# Side-chain swaps in a minibinder against a DUF1844 protein

A proline stood out in a loop of the target, a bacterial DUF1844 domain-containing protein, offering a binder both its ring for packing and its backbone for hydrogen bonding. The rest of the site was made of helical surfaces and a loop nearer the N terminus.

Target sequence: MATRDTDRPTNDTGERDNTCRQTPPLPDVTFSTFVLSLNTSALCHLGEMDDPVSGKRCVDLVLAKQAIDTLALLQEKTAGNLTEEEAALLEHILFDLRLRFVKAKA

The starting binder had 66 residues in three helices: EISSEFERLLEYLRENYGFSDSFLEQLKELFTYYAEFLESRGLSPEEIEAILAEGFLFFAEPFARR

All structures and effects on binding were computed by a predictive model, and none was measured. Each variant was compared with the parent, the best design up to that point, and its swaps were kept only if it improved on it.

## Y33→K, Y34→F, F58→Q, F63→V

Binder Y33 hydrogen-bonded to target H92, and Y34 lay against target L89, H92 and I93. F58 covered target P27, V29, T33, F34 and S37, while F63 met target P52 and V53. The variant was a far poorer predicted binder. F34 added target L36 and N39, and Q58 hydrogen-bonded to target T33, but V63 kept only P52 and K33 had no steady partner. Losing the bond to H92 may have contributed.

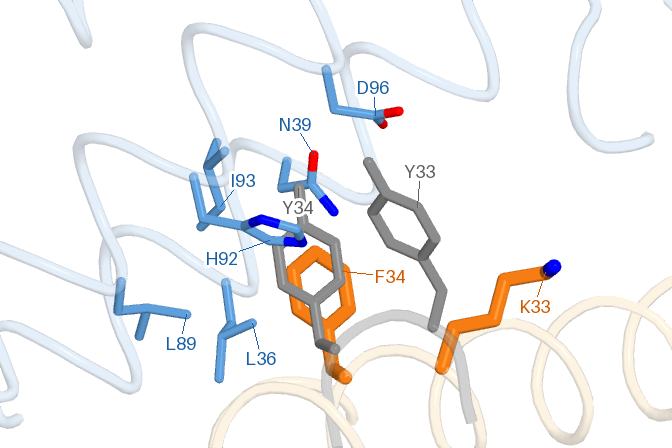
Y34→F and Y33→K, with old side chains gray, new ones orange, and target residues including L89, H92 and I93 blue. Dashes in these pictures mark polar contacts in a single prediction; a bond that most other predictions lack is treated as absent in the text.

## S20→L, L27→H, Y33→T, F37→Y

Binder S20 shared a backbone hydrogen bond with target P52, and L27 grazed target T40 and M49. Y33 and F37 both met target H92, with F37 also covering A88 and L89. By the model, binding became far less likely. The binder could not be placed reliably, leaving no contacts to explain why.

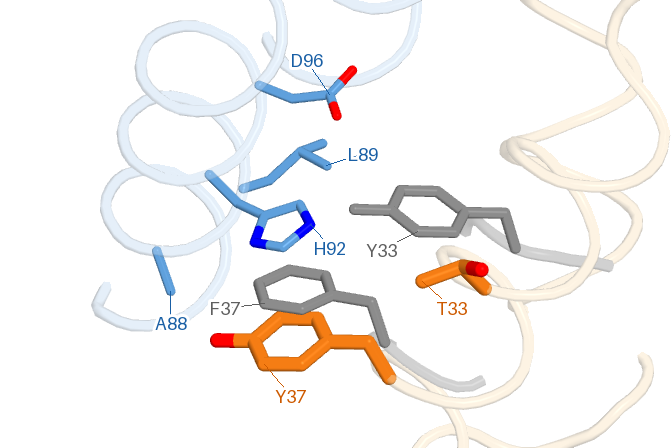
F37→Y and Y33→T, overlaid on the parent's pose beside target A88, L89 and H92.

## S20→A, R41→Q, L57→Y, F58→W

Binder S20 bonded to target P52, R41 touched target A88, and L57 and F58 shared target P27. Predicted binding declined. A20 kept the backbone bond, while Q41 only brushed the target. Y57 and W58 reached target L26, but W58 left target T33, F34 and S37, perhaps being too bulky to settle against that helix.

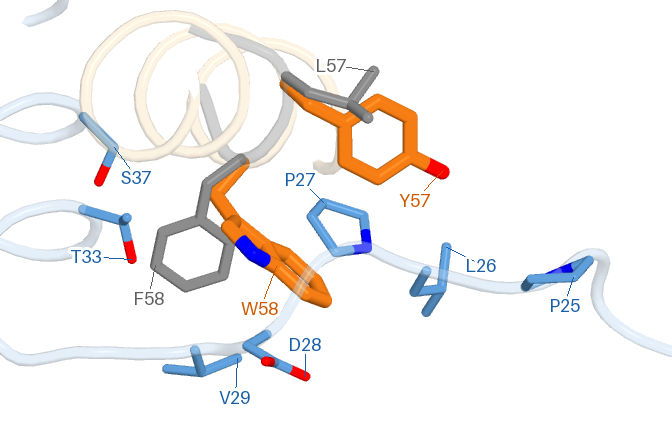
F58→W and L57→Y near target L26, P27, V29 and T33.

## S20→N, R66→Y

Binder S20 held the backbone of target P52, whereas R66 had no lasting contact. The variant was about as likely to bind, by the model. N20 kept the bond and added target G55, and Y66 remained free.

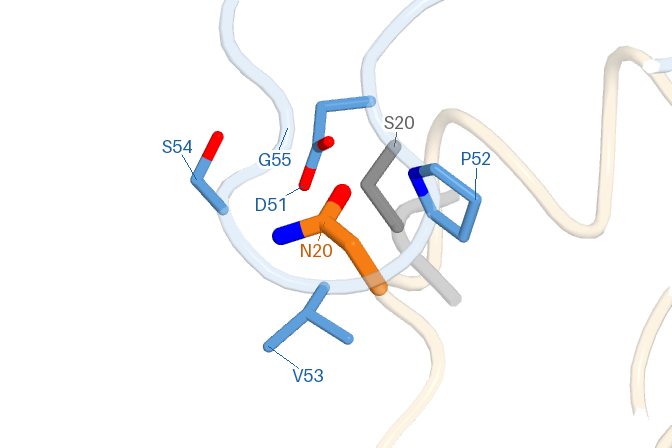
S20→N beside target P52 and G55.

## Y12→L, L27→Y, Y34→S, L57→Y

Binder Y12 and L57 rested on target P25 and P27 respectively, L27 skimmed target T40 and M49, and Y34 covered target L89, H92 and I93. The result was a much poorer predicted binder, with no dependable placement. Serine may have left a hollow where the Y34 ring had been, though the other swaps could share the blame.

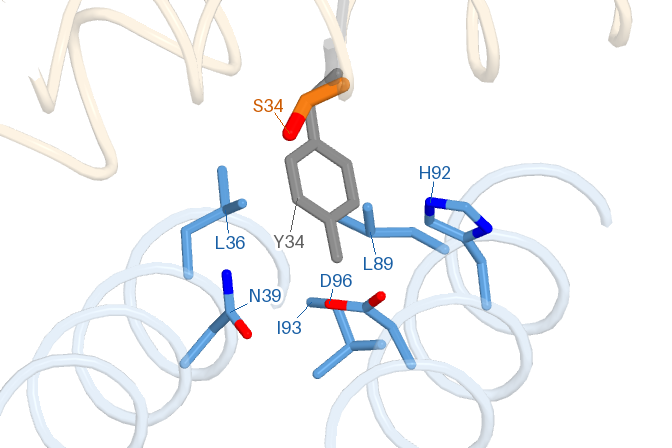
Y34→S facing target L89, H92 and I93.

## Y12→F, S20→H

Binder Y12 touched target P25, and S20 bonded to target P52. Predicted binding hardly moved. F12 lost its contact, while H20 kept the bond and reached target S54 and G55. A bond made through the backbone probably left room for varied side chains.

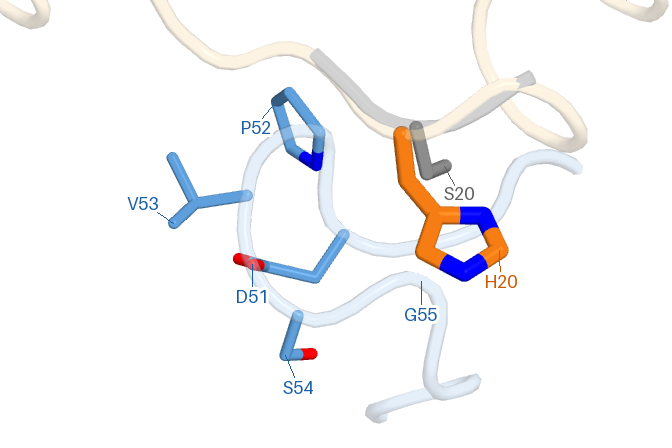
S20→H beside target P52, S54 and G55.

## F19→Y, F23→H, L38→F, L52→F

Binder F19 and F23 leaned on target P52, with F23 also on M49. L38 grazed target L89, and L52 met target L36. The model made this variant far less likely to bind. H23 bonded to the backbone of target D50 but left M49, F52 lost L36, and binder F59 slipped off target S37 and T40. The new polar contact probably could not repay so much lost packing.

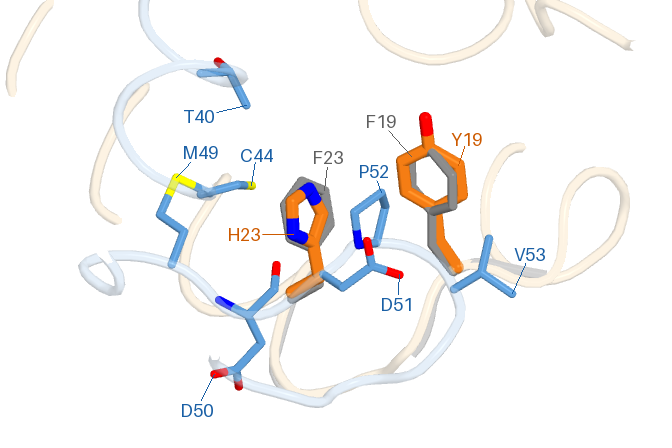
F23→H and F19→Y near target M49, D50 and P52.

## F23→A, Y33→L, F56→I, F63→Y

Binder F23 covered target M49 and P52, Y33 held target H92, F56 brushed target T40, and F63 met target P52 and V53. Predicted binding fell sharply. Y63 kept its partners, but A23 lost M49, L33 and I56 made no steady contact, and binder Y34 turned from target L89 and H92 toward N39. Trimming the aromatics likely loosened helix 2 at both ends.

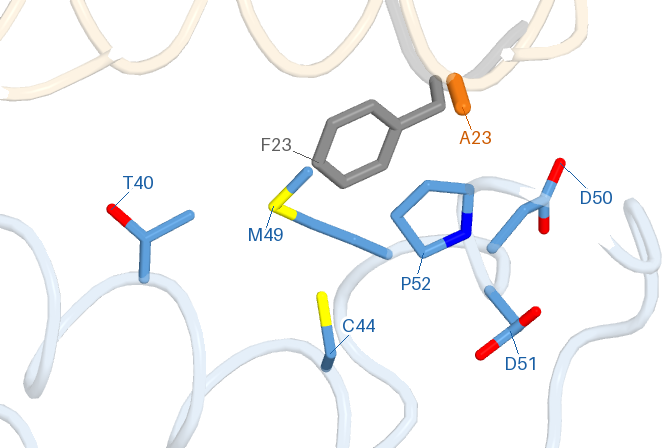
F23→A opposite target M49 and P52.

## Y17→W, Y33→W, F37→M, R66→N

Binder Y17 just reached target V53, Y33 and F37 lay against target H92, and R66 was free. This was a far poorer predicted binder, and no trustworthy complex emerged. The rings around H92 may have needed their particular shapes, but there were no contacts to confirm it.

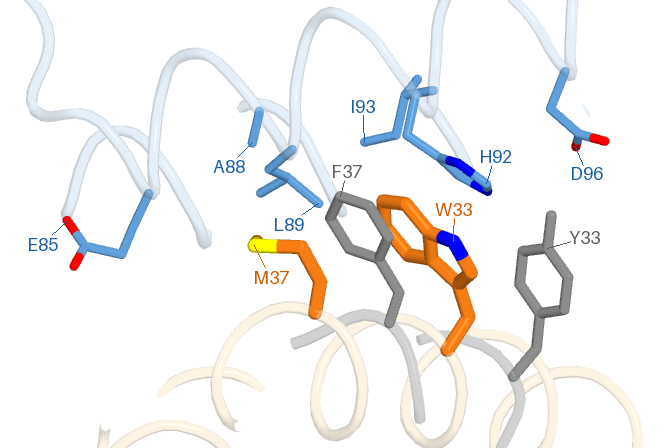
F37→M and Y33→W near target A88, L89 and H92.

## Y34→F, F63→V

Binder Y34 sat on target L89, H92 and I93, and F63 on target P52 and V53. The pair made binding less likely, by the model. F34 traded H92 for target L36 and N39, and V63 retained only a faint touch on V53, so either could have been costly. The larger drop in the first variant suggested an added cost from Y33→K or F58→Q there.

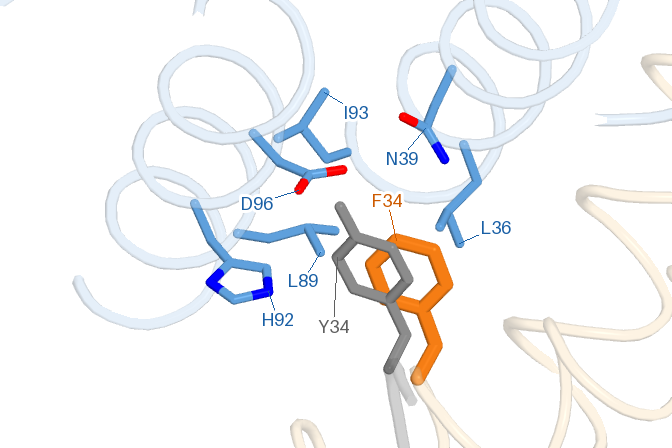
Y34→F among target L36, N39, L89 and H92.

## F19→L, F59→V, A64→V, R66→Q

Binder F19 touched target P52, and F59 spanned target S37, T40, S41 and P52. A64 and R66 had no steady partners. A much poorer predicted binder resulted. L19 still met P52, but V59 lost both S41 and P52. Valine was probably too short to bridge the target's helix and loop.

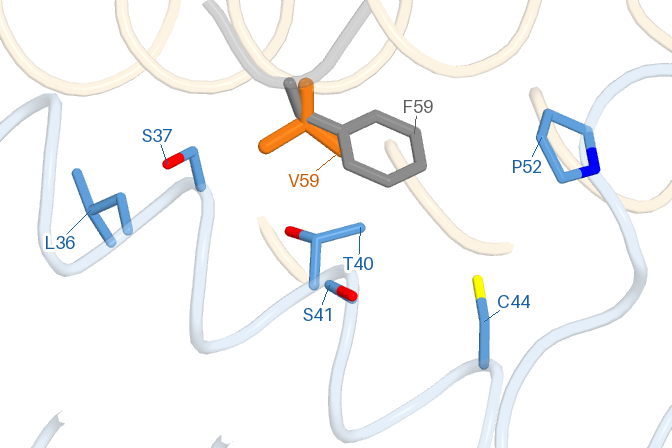
F59→V near target S37, T40, S41 and P52.

## S20→K, E54→Q

Binder S20 bonded to target P52, while E54 lay on target P27 and T33, close to the like charge of D28. By the model, the variant was more likely to bind, and it became the parent. K20 kept the bond and stretched along target V53, S54 and G55. Q54 hydrogen-bonded to the backbone of D28. Relief of charge repulsion was a plausible cause, though neither swap was tested alone.

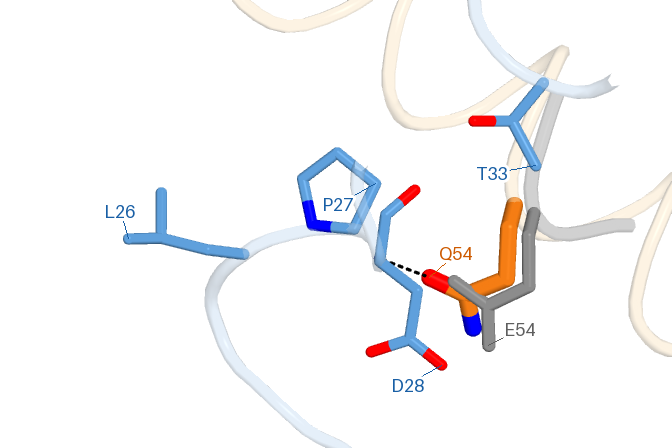
E54→Q beside target P27, D28 and T33.

## L27→I, E49→A

Binder L27 lightly touched target T40 and M49, and E49 had no steady contact. The variant was a poorer predicted binder than the new parent. I27 settled on M49, and binder F58 lost target P27. These small shifts did not clearly explain the decline.

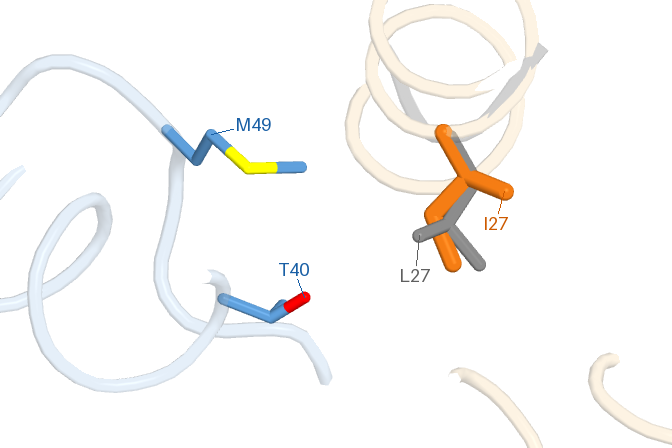
L27→I near target T40 and M49.

## L27→M, Q54→F

Binder L27 grazed target T40 and M49, and Q54 touched target P27 and T33 while bonding to D28. Binding became less likely in the model. M27 only brushed M49. F54 spread over target L26 through V29 and T33, while binder L57 and F58 lost P27. The ring may have crowded this loop despite touching more of it.

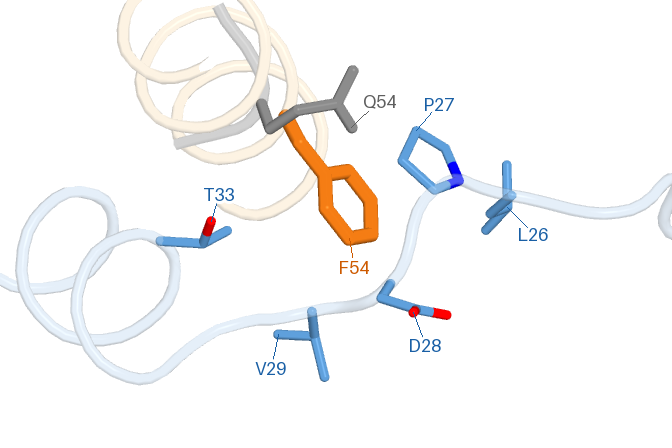
Q54→F against target L26, P27, D28, V29 and T33.

## K20→W, F59→Y

Binder K20 followed the target loop from P52 to G55, and F59 sat among target S37, T40, S41, C44 and P52. Predicted binding dropped steeply. W20 added a bond to the backbone of target V53, but Y59 lost C44, and binder Q54 lost its bond to target D28. Since position 20 had tolerated varied residues, a poorly accommodated hydroxyl at 59 seemed the likelier cause.

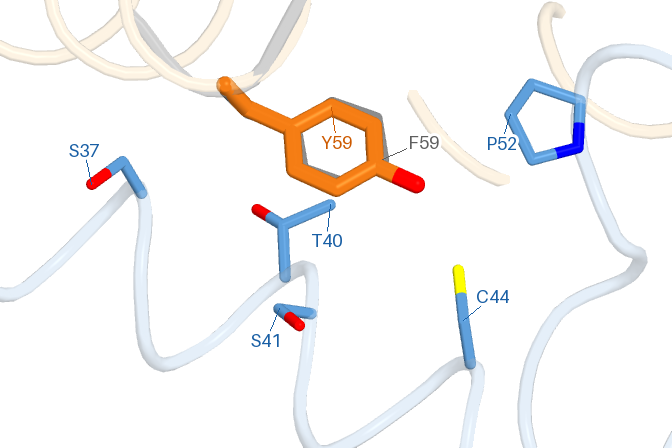
F59→Y among target S37, T40, S41, C44 and P52.

## F23→W, F37→W

Binder F23 covered target M49 and P52, and F37 covered target A88, L89 and H92. The variant roughly matched the parent as a predicted binder. Both tryptophans kept those partners. W23 bonded to the backbone of target D50 as binder S22 lost its own bond to D50, so gains and losses may have cancelled.

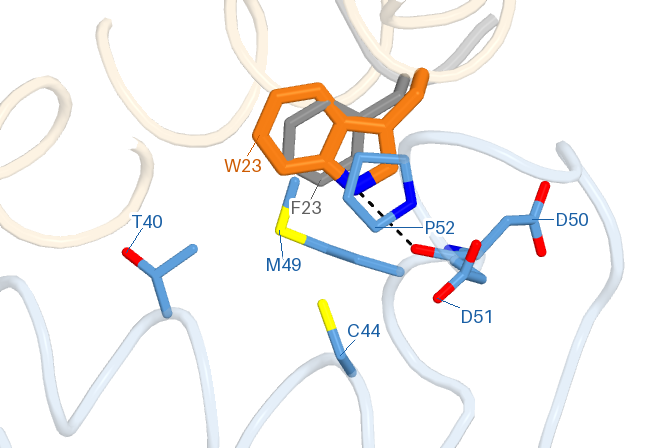
F23→W beside target M49, D50 and P52.

## F58→I, F63→Y

Binder F58 lay across target P27, V29, T33, F34 and S37, and F63 on target P52 and V53. The modelled likelihood of binding stayed about level. I58 kept V29, T33 and S37, Y63 held its partners, and binder I51 gained target S32 and T33. A ring at 58 was apparently dispensable.

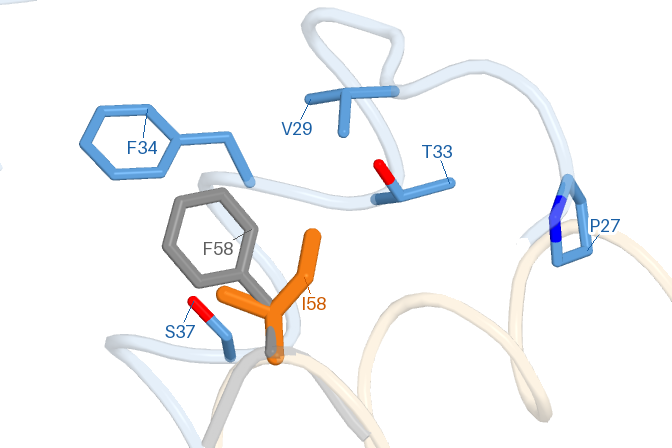
F58→I near target V29, T33 and S37.

## Q54→N, G55→A, F58→Q, E61→Y

Binder Q54 and F58 shared target P27 and T33. G55 skimmed target T33, L36 and S37, and E61 grazed target L26 and P27. This variant was a better predicted binder, and all four swaps were kept. N54 gave up the bond to target D28, A55 nestled against T33 and L36, Q58 hydrogen-bonded to T33, and Y61 lay on target T23 and L26. The added methyl and ring may have filled gaps, with alanine also steadying the helix, but no swap could be credited alone.

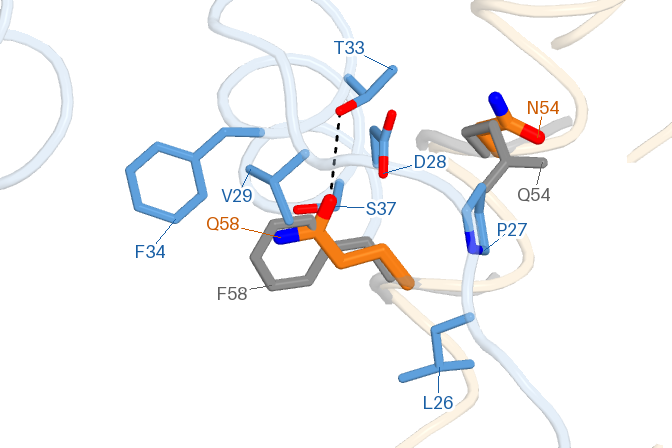
F58→Q and Q54→N near target P27, T33 and S37.

## What the predictions favored

The last variant was the best overall, carrying S20→K, E54→N, G55→A, F58→Q and E61→Y relative to the start.

Final sequence: EISSEFERLLEYLRENYGFKDSFLEQLKELFTYYAEFLESRGLSPEEIEAILANAFLQFAYPFARR

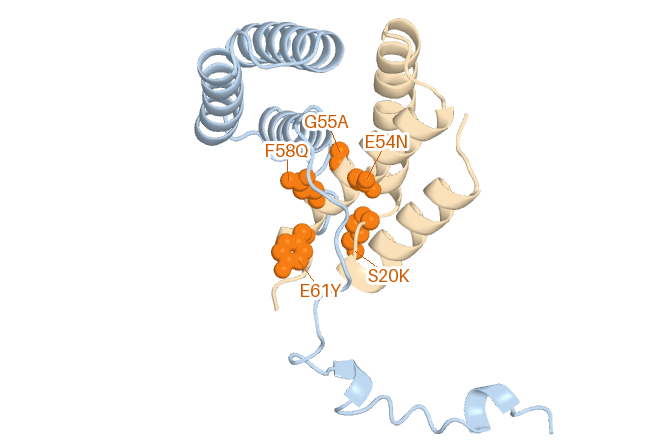
The final complex, with the target pale blue, the binder pale orange, and side chains changed from the start as orange spheres.

Because swaps always came in groups, these preferences remained inferences. Around target P52, the predictions favored aromatic rings at binder 19, 23 and 63, with phenylalanine at 59 bridging to the neighboring target helix. Binder position 20 supplied a backbone hydrogen bond and accepted several polar side chains. Around target L89 and H92, the predictions favored binder Y33, Y34 and a large nonpolar ring at 37.

Helix 3 of the binder had more room for change. The best predicted combination placed a neutral amide at 54 near target D28, alanine at 55, a hydrogen-bonding glutamine at 58 and tyrosine at 61. The changes to avoid, by the model, were shrinking the rings at binder 23, 34 or 59, replacing Y33 or L27, adding a hydroxyl at 59, and placing valine at 63 or an acid or bulky ring at 54.